Substitutions in a minibinder against an NAD(P)H-binding protein

The target, an NAD(P)H-binding protein from Actinomycetota or possibly one domain of it: MRIALLGGTGRTGRQLIRVLLDRGHELNALVRTPAKIRPDLERVNMIVGVSDSPQALNDLLKDADIVISALGPDKKDPTLQSRTAAVLIPAMNRHGIVRFIGVSGEGVDLPGDRKNLVAKVVTFGIQRLAGPMVQDKFREYELFRVSDLDWTLVRPPRLKDTKATGKITHDAHHATGSSSITRADLAVFIADLIEDPDYVQQAPFVAGI

The starting binder, 66 residues long: MKLSELEKMVADFREDIAEARENDGENGIKEVKEAVEFLLEEFEGGDDKDSKDAVKFLRELLKLLQ

Backbone model:
Amino acid sequence: MRIALLGGTGRTGRQLIRVLLDRGHELNALVRTPAKIRPDLERVNMIVGVSDSPQALNDLLKDADIVISALGPDKKDPTLQSRTAAVLIPAMNRHGIVRFIGVSGEGVDLPGDRKNLVAKVVTFGIQRLAGPMVQDKFREYELFRVSDLDWTLVRPPRLKDTKATGKITHDAHHATGSSSITRADLAVFIADLIEDPDYVQQAPFVAGI
Amino acid sequence: MKLSELEKMVADFREDIAEARENDGENGIKEVKEAVEFLLEEFEGGDDKDSKDAVKFLRELLKLLQ
Repeated sequence: MRIALLGGTGRTGRQLIRVLLDRGHELNALVRTPAKIRPDLERVNMIVGVSDSPQALNDLLKDADIVISALGPDKKDPTLQSRTAAVLIPAMNRHGIVRFIGVSGEGVDLPGDRKNLVAKVVTFGIQRLAGPMVQDKFREYELFRVSDLDWTLVRPPRLKDTKATGKITHDAHHATGSSSITRADLAVFIADLIEDPDYVQQAPFVAGI
Repeated sequence: MKLSELEKMVADFREDIAEARENDGENGIKEVKEAVEFLLEEFEGGDDKDSKDAVKFLRELLKLLQ
């Protein structure tokens, strides 16, 4: 598939690029500047721009089959996620692209959630350390919820840079598992969702075991 | 945060902690204790009211997890 990728130069995005390229996908990646690690980007069609630019998103979506976002929160720009969604959703409609997979967070509370004790503690911490960004992730969810897109917003806890474990748990509404997940394991889970409709229009929790 | 809100939050977690101990013993709370300890480190450097309130709450939880 040809994948339109946001946040590809971030720590999660770099893991996604490796996994997606290893699976034989082609990438259009939105970057503010090219990364210094050239092997990952030599096989990638780079679009230079910011995530809330209609022109950059139009170029990013050209010939794309699916959109994936690993766009991370930015303390200096706490409305980034919702502003990006507000421009991206209409652009996806104009290009006839219906599938979106993005990274939200365990700190976002949705109706029907059931959290184990570990997830409740993690939620408490995230909401107090990153409150404005959690609210922005909730606004992002609201924009996708009222759209007609086949969206999935994955809700991981703390992200770690250690090696993949291959041991994760996930569910649409039940937060179980540990207080963390590796970025490598998260990238594999996101890549698996490309061909798996299990979480269309849902926001699954995902965590290490 | 008002004292009554702190007391309610602690009470809700006390029930959850007791249930986890009953079901899984000390293994059922090991990951919770580690998460609380990690969050205490993240908040201890803060001078603001939210950080101080978080530390106060997390220390009460740690007592329950002993």

The site centred on a largely hydrophobic target helix spanning Leu117 to Leu129, with Arg158, Ser178 and Ser179 nearby. Binder helix 1 met target Leu117, Lys120, Val121 and Phe124, helix 2 ran along the target helix, and helix 3 rested on Phe124. Below, residues numbered above 100 are the target's and the rest are the binder's. All structures and binding outcomes here were computed rather than measured.

1. Leu39Phe/Ala54Leu looked like a wash for predicted binding. On helix 2, Phe39 traded target Val121 for Val122 and Ile126 while keeping Gly125. On helix 3, Leu54 added Arg128 to its Phe124 contact. However, Phe43 lost Gly125 and Leu58 lost Phe124, so the larger side chains seemed only to redistribute the packing. The starting design remained the current lead.

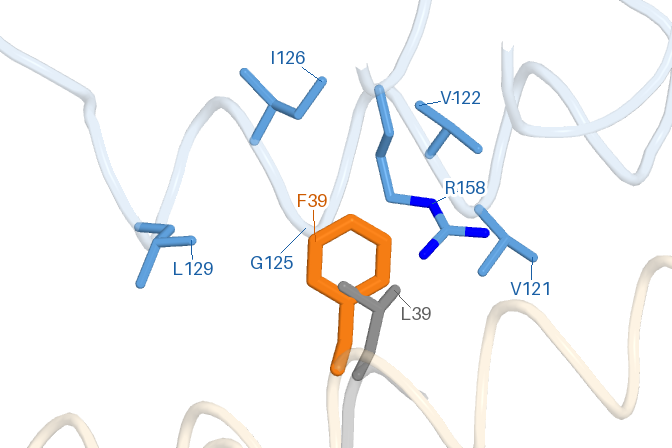
Leu39Phe near target Val121, Val122, Gly125 and Ile126, with the old side chain gray, the new one orange and target residues blue. These views use one predicted model apiece and draw its polar contacts as dashes; the text goes by what most predictions agree on, which may be fewer bonds.

2. The binder with Phe13Tyr/Ala54Ser was a stronger predicted hit and became the current lead. Tyr13 on helix 1 still lay against target Leu117, Lys120 and Val121, and Ser54 still touched Phe124. Each substitution added a hydroxyl while preserving the packing, but the contacts did not explain the gain or show which one was responsible.

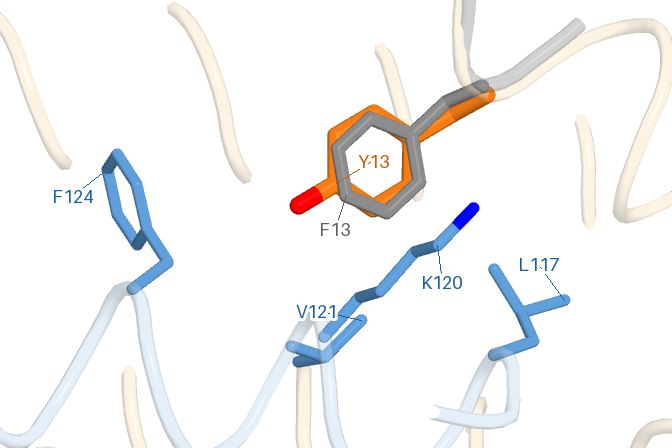
Phe13Tyr beside target Leu117, Lys120, Val121 and Phe124.

3. For Val32Tyr/Phe43Gln, the computed verdict was severely detrimental, and the pair was dropped. No reliable binding arrangement emerged. On helix 2, Val32 had sat against target Leu117 and Val118, and Phe43 against Gly125, Arg128 and Leu129. Tyrosine may have crowded the first spot, or polar glutamine may have covered the second poorly.

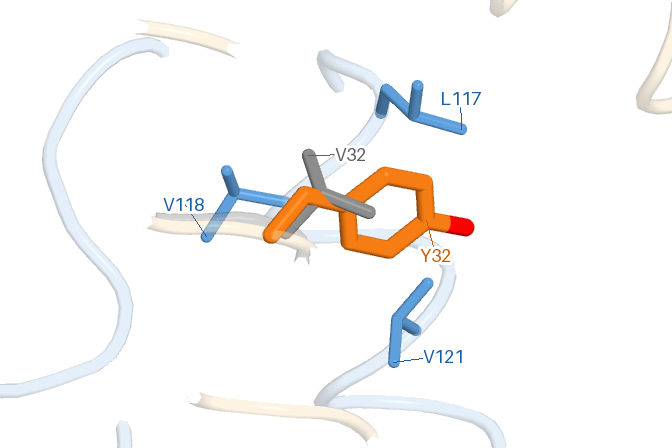
Val32Tyr, laid onto the earlier design's pose, with target Leu117, Val118 and Val121.

4. Val32Ala/Gly46Arg was a predicted gain for binding and became the current lead. Ala32 kept target Leu117 but released Val118, while Arg46, in a loop previously without steady contact, brushed Leu129. Tyr13 exchanged its Val121 contact for a hydrogen bond to the Lys120 backbone, Asp16 packed against Lys120, and Ala20 reached Leu117. Glu31 lost a hydrogen bond to Ser179. The smaller residue 32 may have let helix 1 settle closer, though Arg46 could have contributed too.

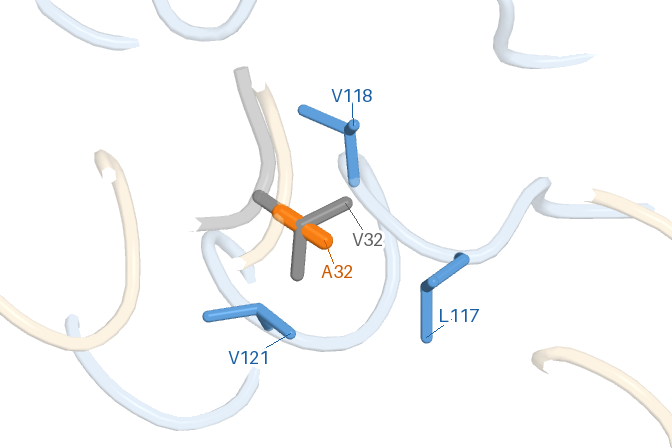
Val32Ala next to target Leu117, Val118 and Val121.

5. With Ala32Lys/Phe38His, the binder was expected to bind far less avidly, so the current lead stayed. The model could not place this candidate with confidence. Lysine put a long, charged chain where alanine had met hydrophobic target Leu117, and histidine replaced the helix 2 phenyl ring that had rested on Arg158. Either could have been at fault.

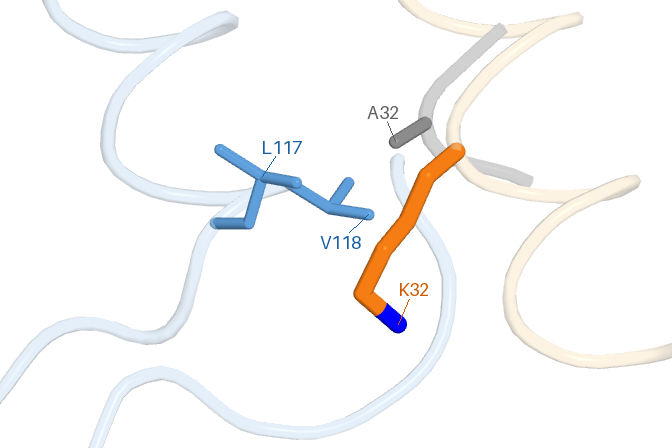
Ala32Lys with target Leu117 and Val118.

6. Were the binder to take on Asp16Lys/Ala32Gly, the predicted result would be a large loss of binding. No dependable pose was found, and neither substitution was kept. Asp16 on helix 1 had formed a salt bridge with target Lys120, which a lysine would probably repel. Glycine also removed the methyl group touching Leu117 and may have loosened helix 2.

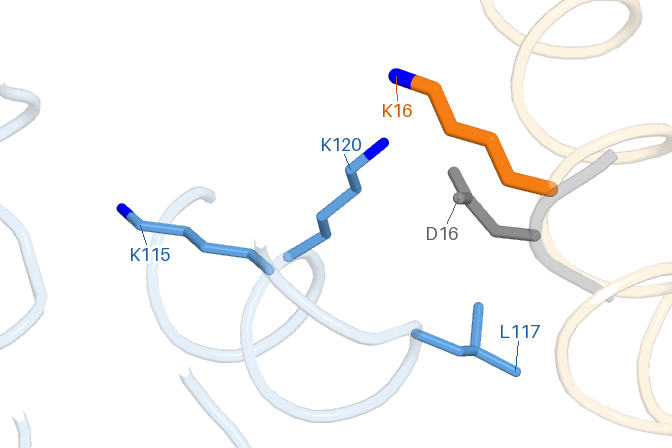
Asp16Lys, superimposed on the earlier design's pose, near target Lys115, Leu117 and Lys120.

7. Lys8Glu/Gln66Asn appeared to make little difference to predicted binding and was set aside. Neither position, on helix 1 or at the C-terminus, touched the target steadily before or after, which probably explained the tolerance. Tyr13 lost its hydrogen bond to the Lys120 backbone without evident cost.

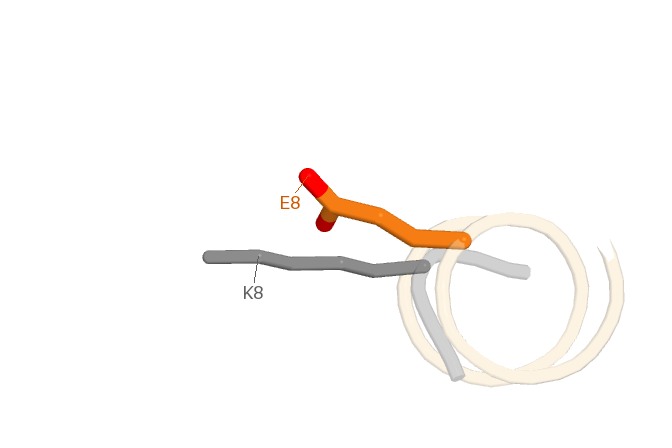
Lys8Glu, with no target residue close enough to be drawn.

8. The binder carrying Met9Leu/Val36Ala was a comparable predicted hit, leaving the current lead in place. Both shorter side chains drew back: Leu9 on helix 1 only grazed target Phe124, and Ala36 on helix 2 only grazed Val121. Phe43 picked up Gly125, perhaps offsetting the thinner hydrophobic packing.

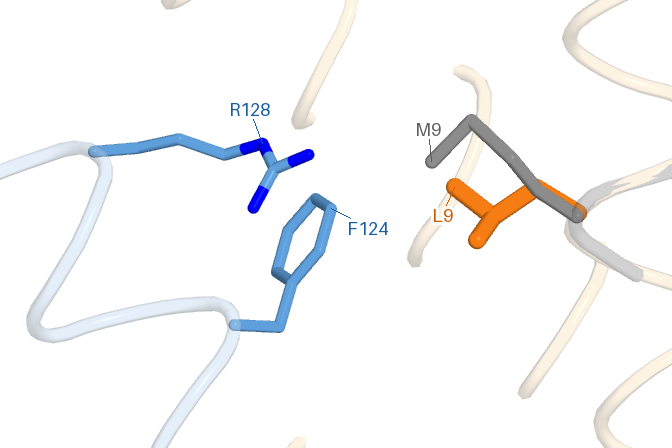
Met9Leu near target Phe124 and Arg128.

9. Glu31Lys/Arg46Lys was computed to be inconsequential and was not adopted. Glu31 on helix 2 had leaned on target Ser178, whereas Lys31 made only glancing contact with Val118 and Ile209. Lys46 skimmed Leu129 as arginine had. Tolerance of a charge reversal suggested that position 31 contributed little.

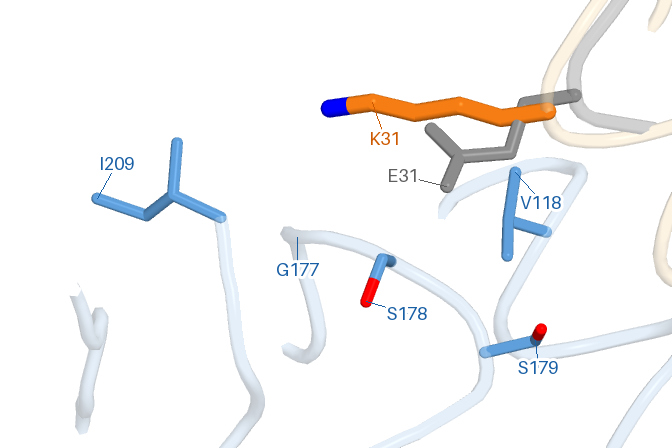
Glu31Lys among target Val118, Ser178, Ser179 and Ile209.

10. Ala32Gln/Leu58Glu was a heavy predicted loss for binding and was discarded. The binder had no trustworthy placement on the target. Ala32 had contacted target Leu117, and Leu58 on helix 3 had contacted Phe124. Burying an amide or a carboxylate against such nonpolar partners is costly, and leucine may also have supported the binder's own core.

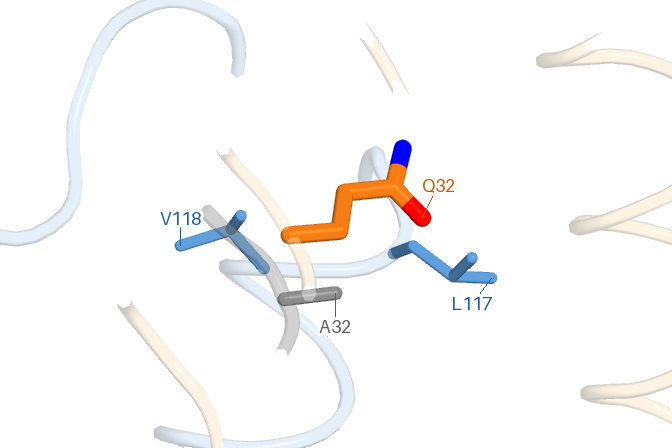
Ala32Gln beside target Leu117 and Val118.

11. With Glu31Asp/Phe38Ile, the binder was modelled to bind much as before, and the current lead stood. The shorter Asp31 only skimmed target Ser178 and Val118, while Ile38 kept little of the ring's contact with Arg158. This edge of the interface apparently mattered little.

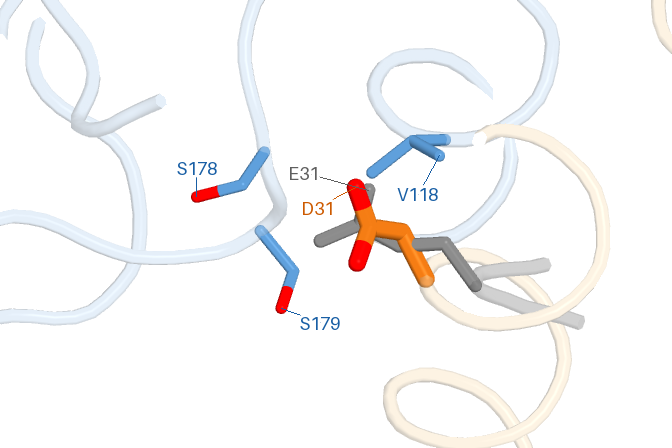
Glu31Asp with target Val118, Ser178 and Ser179.

12. Leu39Tyr brought a predicted improvement in binding and became the current lead. Leucine had touched target Val121 and Gly125, whereas tyrosine spanned Val122, Gly125 and Leu129, and Phe43 gained Gly125. A glycine leaves a flat patch on a helix that can suit an aromatic ring. Yet Phe39 had brought no gain in candidate 1, so the hydroxyl, the different background or the accompanying Ala54Leu may have made the difference.

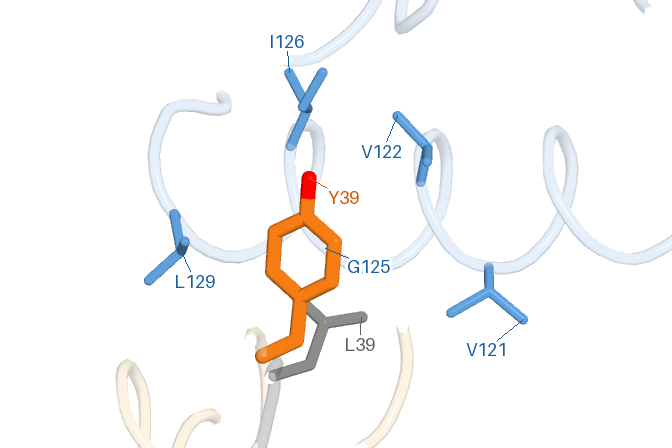
Leu39Tyr along target Val121, Val122, Gly125, Ile126 and Leu129.

13. Ala32Val/Phe38Tyr looked like an even trade in the predictions and was not kept. Val32 still met target Leu117, and Tyr38 still met Arg158, although Asp16 lost its packing against Lys120 and Ala20 lost Leu117. Valine thus seemed acceptable here, a caution against crediting alanine alone for the gain in candidate 4.

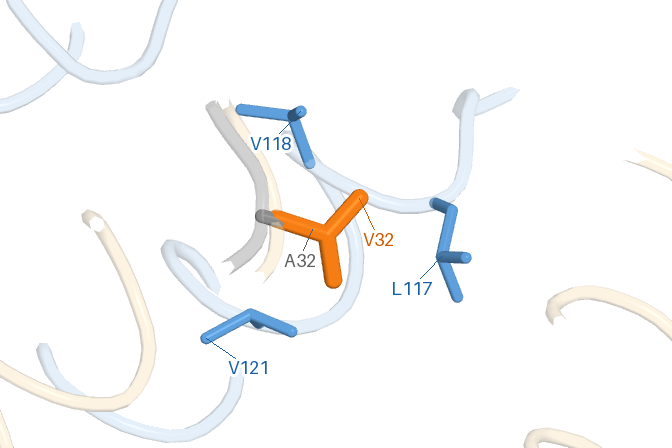
Ala32Val facing target Leu117, Val118 and Val121.

14. The binder with Met9Leu/Gly28Leu was a predicted match for the current lead, which stayed. Leu28 on helix 2 packed against target Val118, which glycine had scarcely reached. Meanwhile, Leu9 gave up methionine's faint contacts with Phe124 and Arg128, and both Asp16 and Ala20 lost Leu117. The gains and losses may have cancelled.

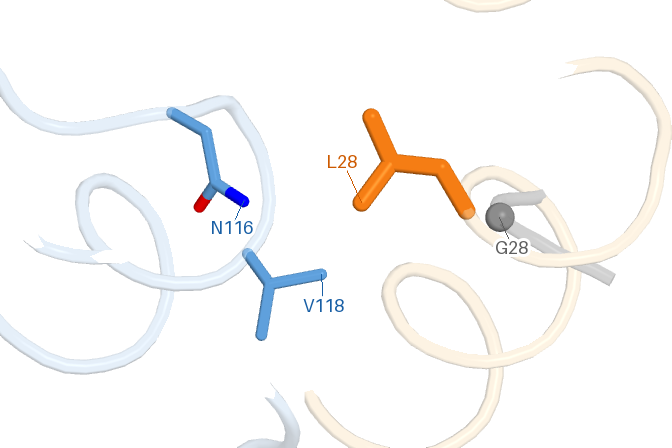
Gly28Leu near target Asn116 and Val118.

15. For Ala32Leu, the computed verdict was detrimental, and it was rejected. Leucine reached target Val118 and Val121 as well as Leu117, but helix 1 lost ground: Tyr13 lost its hydrogen bond to the Lys120 backbone, Asp16 its packing against Lys120, and Ile17 its Leu117 contact. As the only substitution, the bulkier side chain probably wedged helix 1 away from the target.

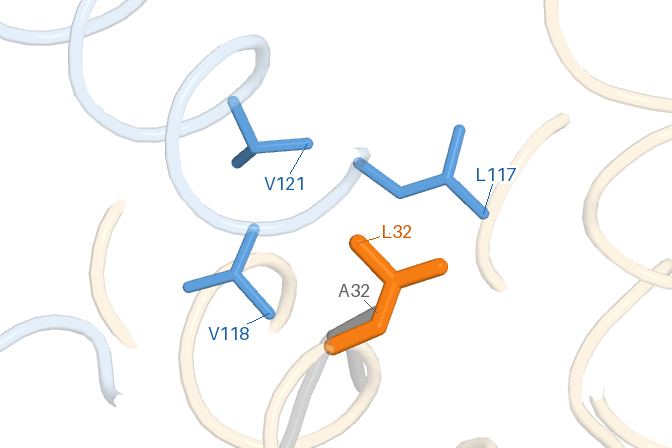
Ala32Leu against target Leu117, Val118 and Val121.

The best design overall was candidate 12, carrying Phe13Tyr/Val32Ala/Leu39Tyr/Gly46Arg/Ala54Ser. It had a confidently modelled interface and far better predicted binding than the start.

Its sequence: MKLSELEKMVADYREDIAEARENDGENGIKEAKEAVEFYLEEFEGRDDKDSKDSVKFLRELLKLLQ

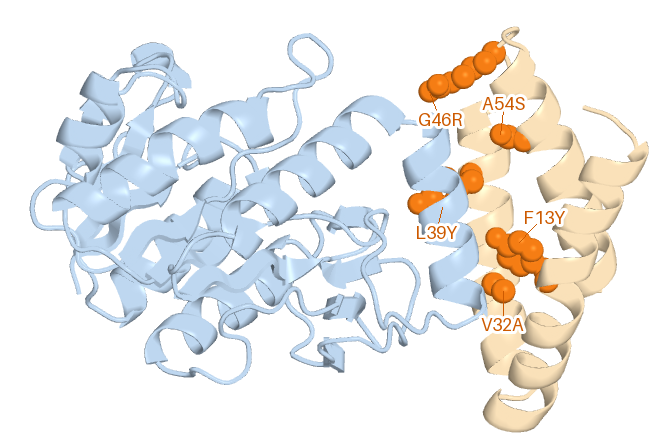
The final complex, with the target pale blue, the binder pale orange and side chains that differ from the start as orange spheres.

The predictions favored a binder that covered the target's hydrophobic helix closely without crowding it. Binder Tyr13, Ile17, Ala20 and a small residue 32, alanine or valine, surrounded target Leu117, while Ala35 and Val36 met Val121. Tyr39, the only gain traced to a single substitution, joined aromatic Phe43 over Gly125 and Leu129. Hydrophobic Phe57 and Leu58 covered Phe124, alongside a small Ser54 that hydrogen-bonded to Arg128. Acidic Asp16 and Glu19 paired with target Lys120 and Arg114. Positions 8, 31, 38 and 66 tolerated change.

The clearest thing to avoid was a side chain larger than valine at position 32. The predictions also disfavored glycine there, lysine at 16 and polar residues at 43 or 58, but each of those came paired with another substitution, so its individual cost remained uncertain.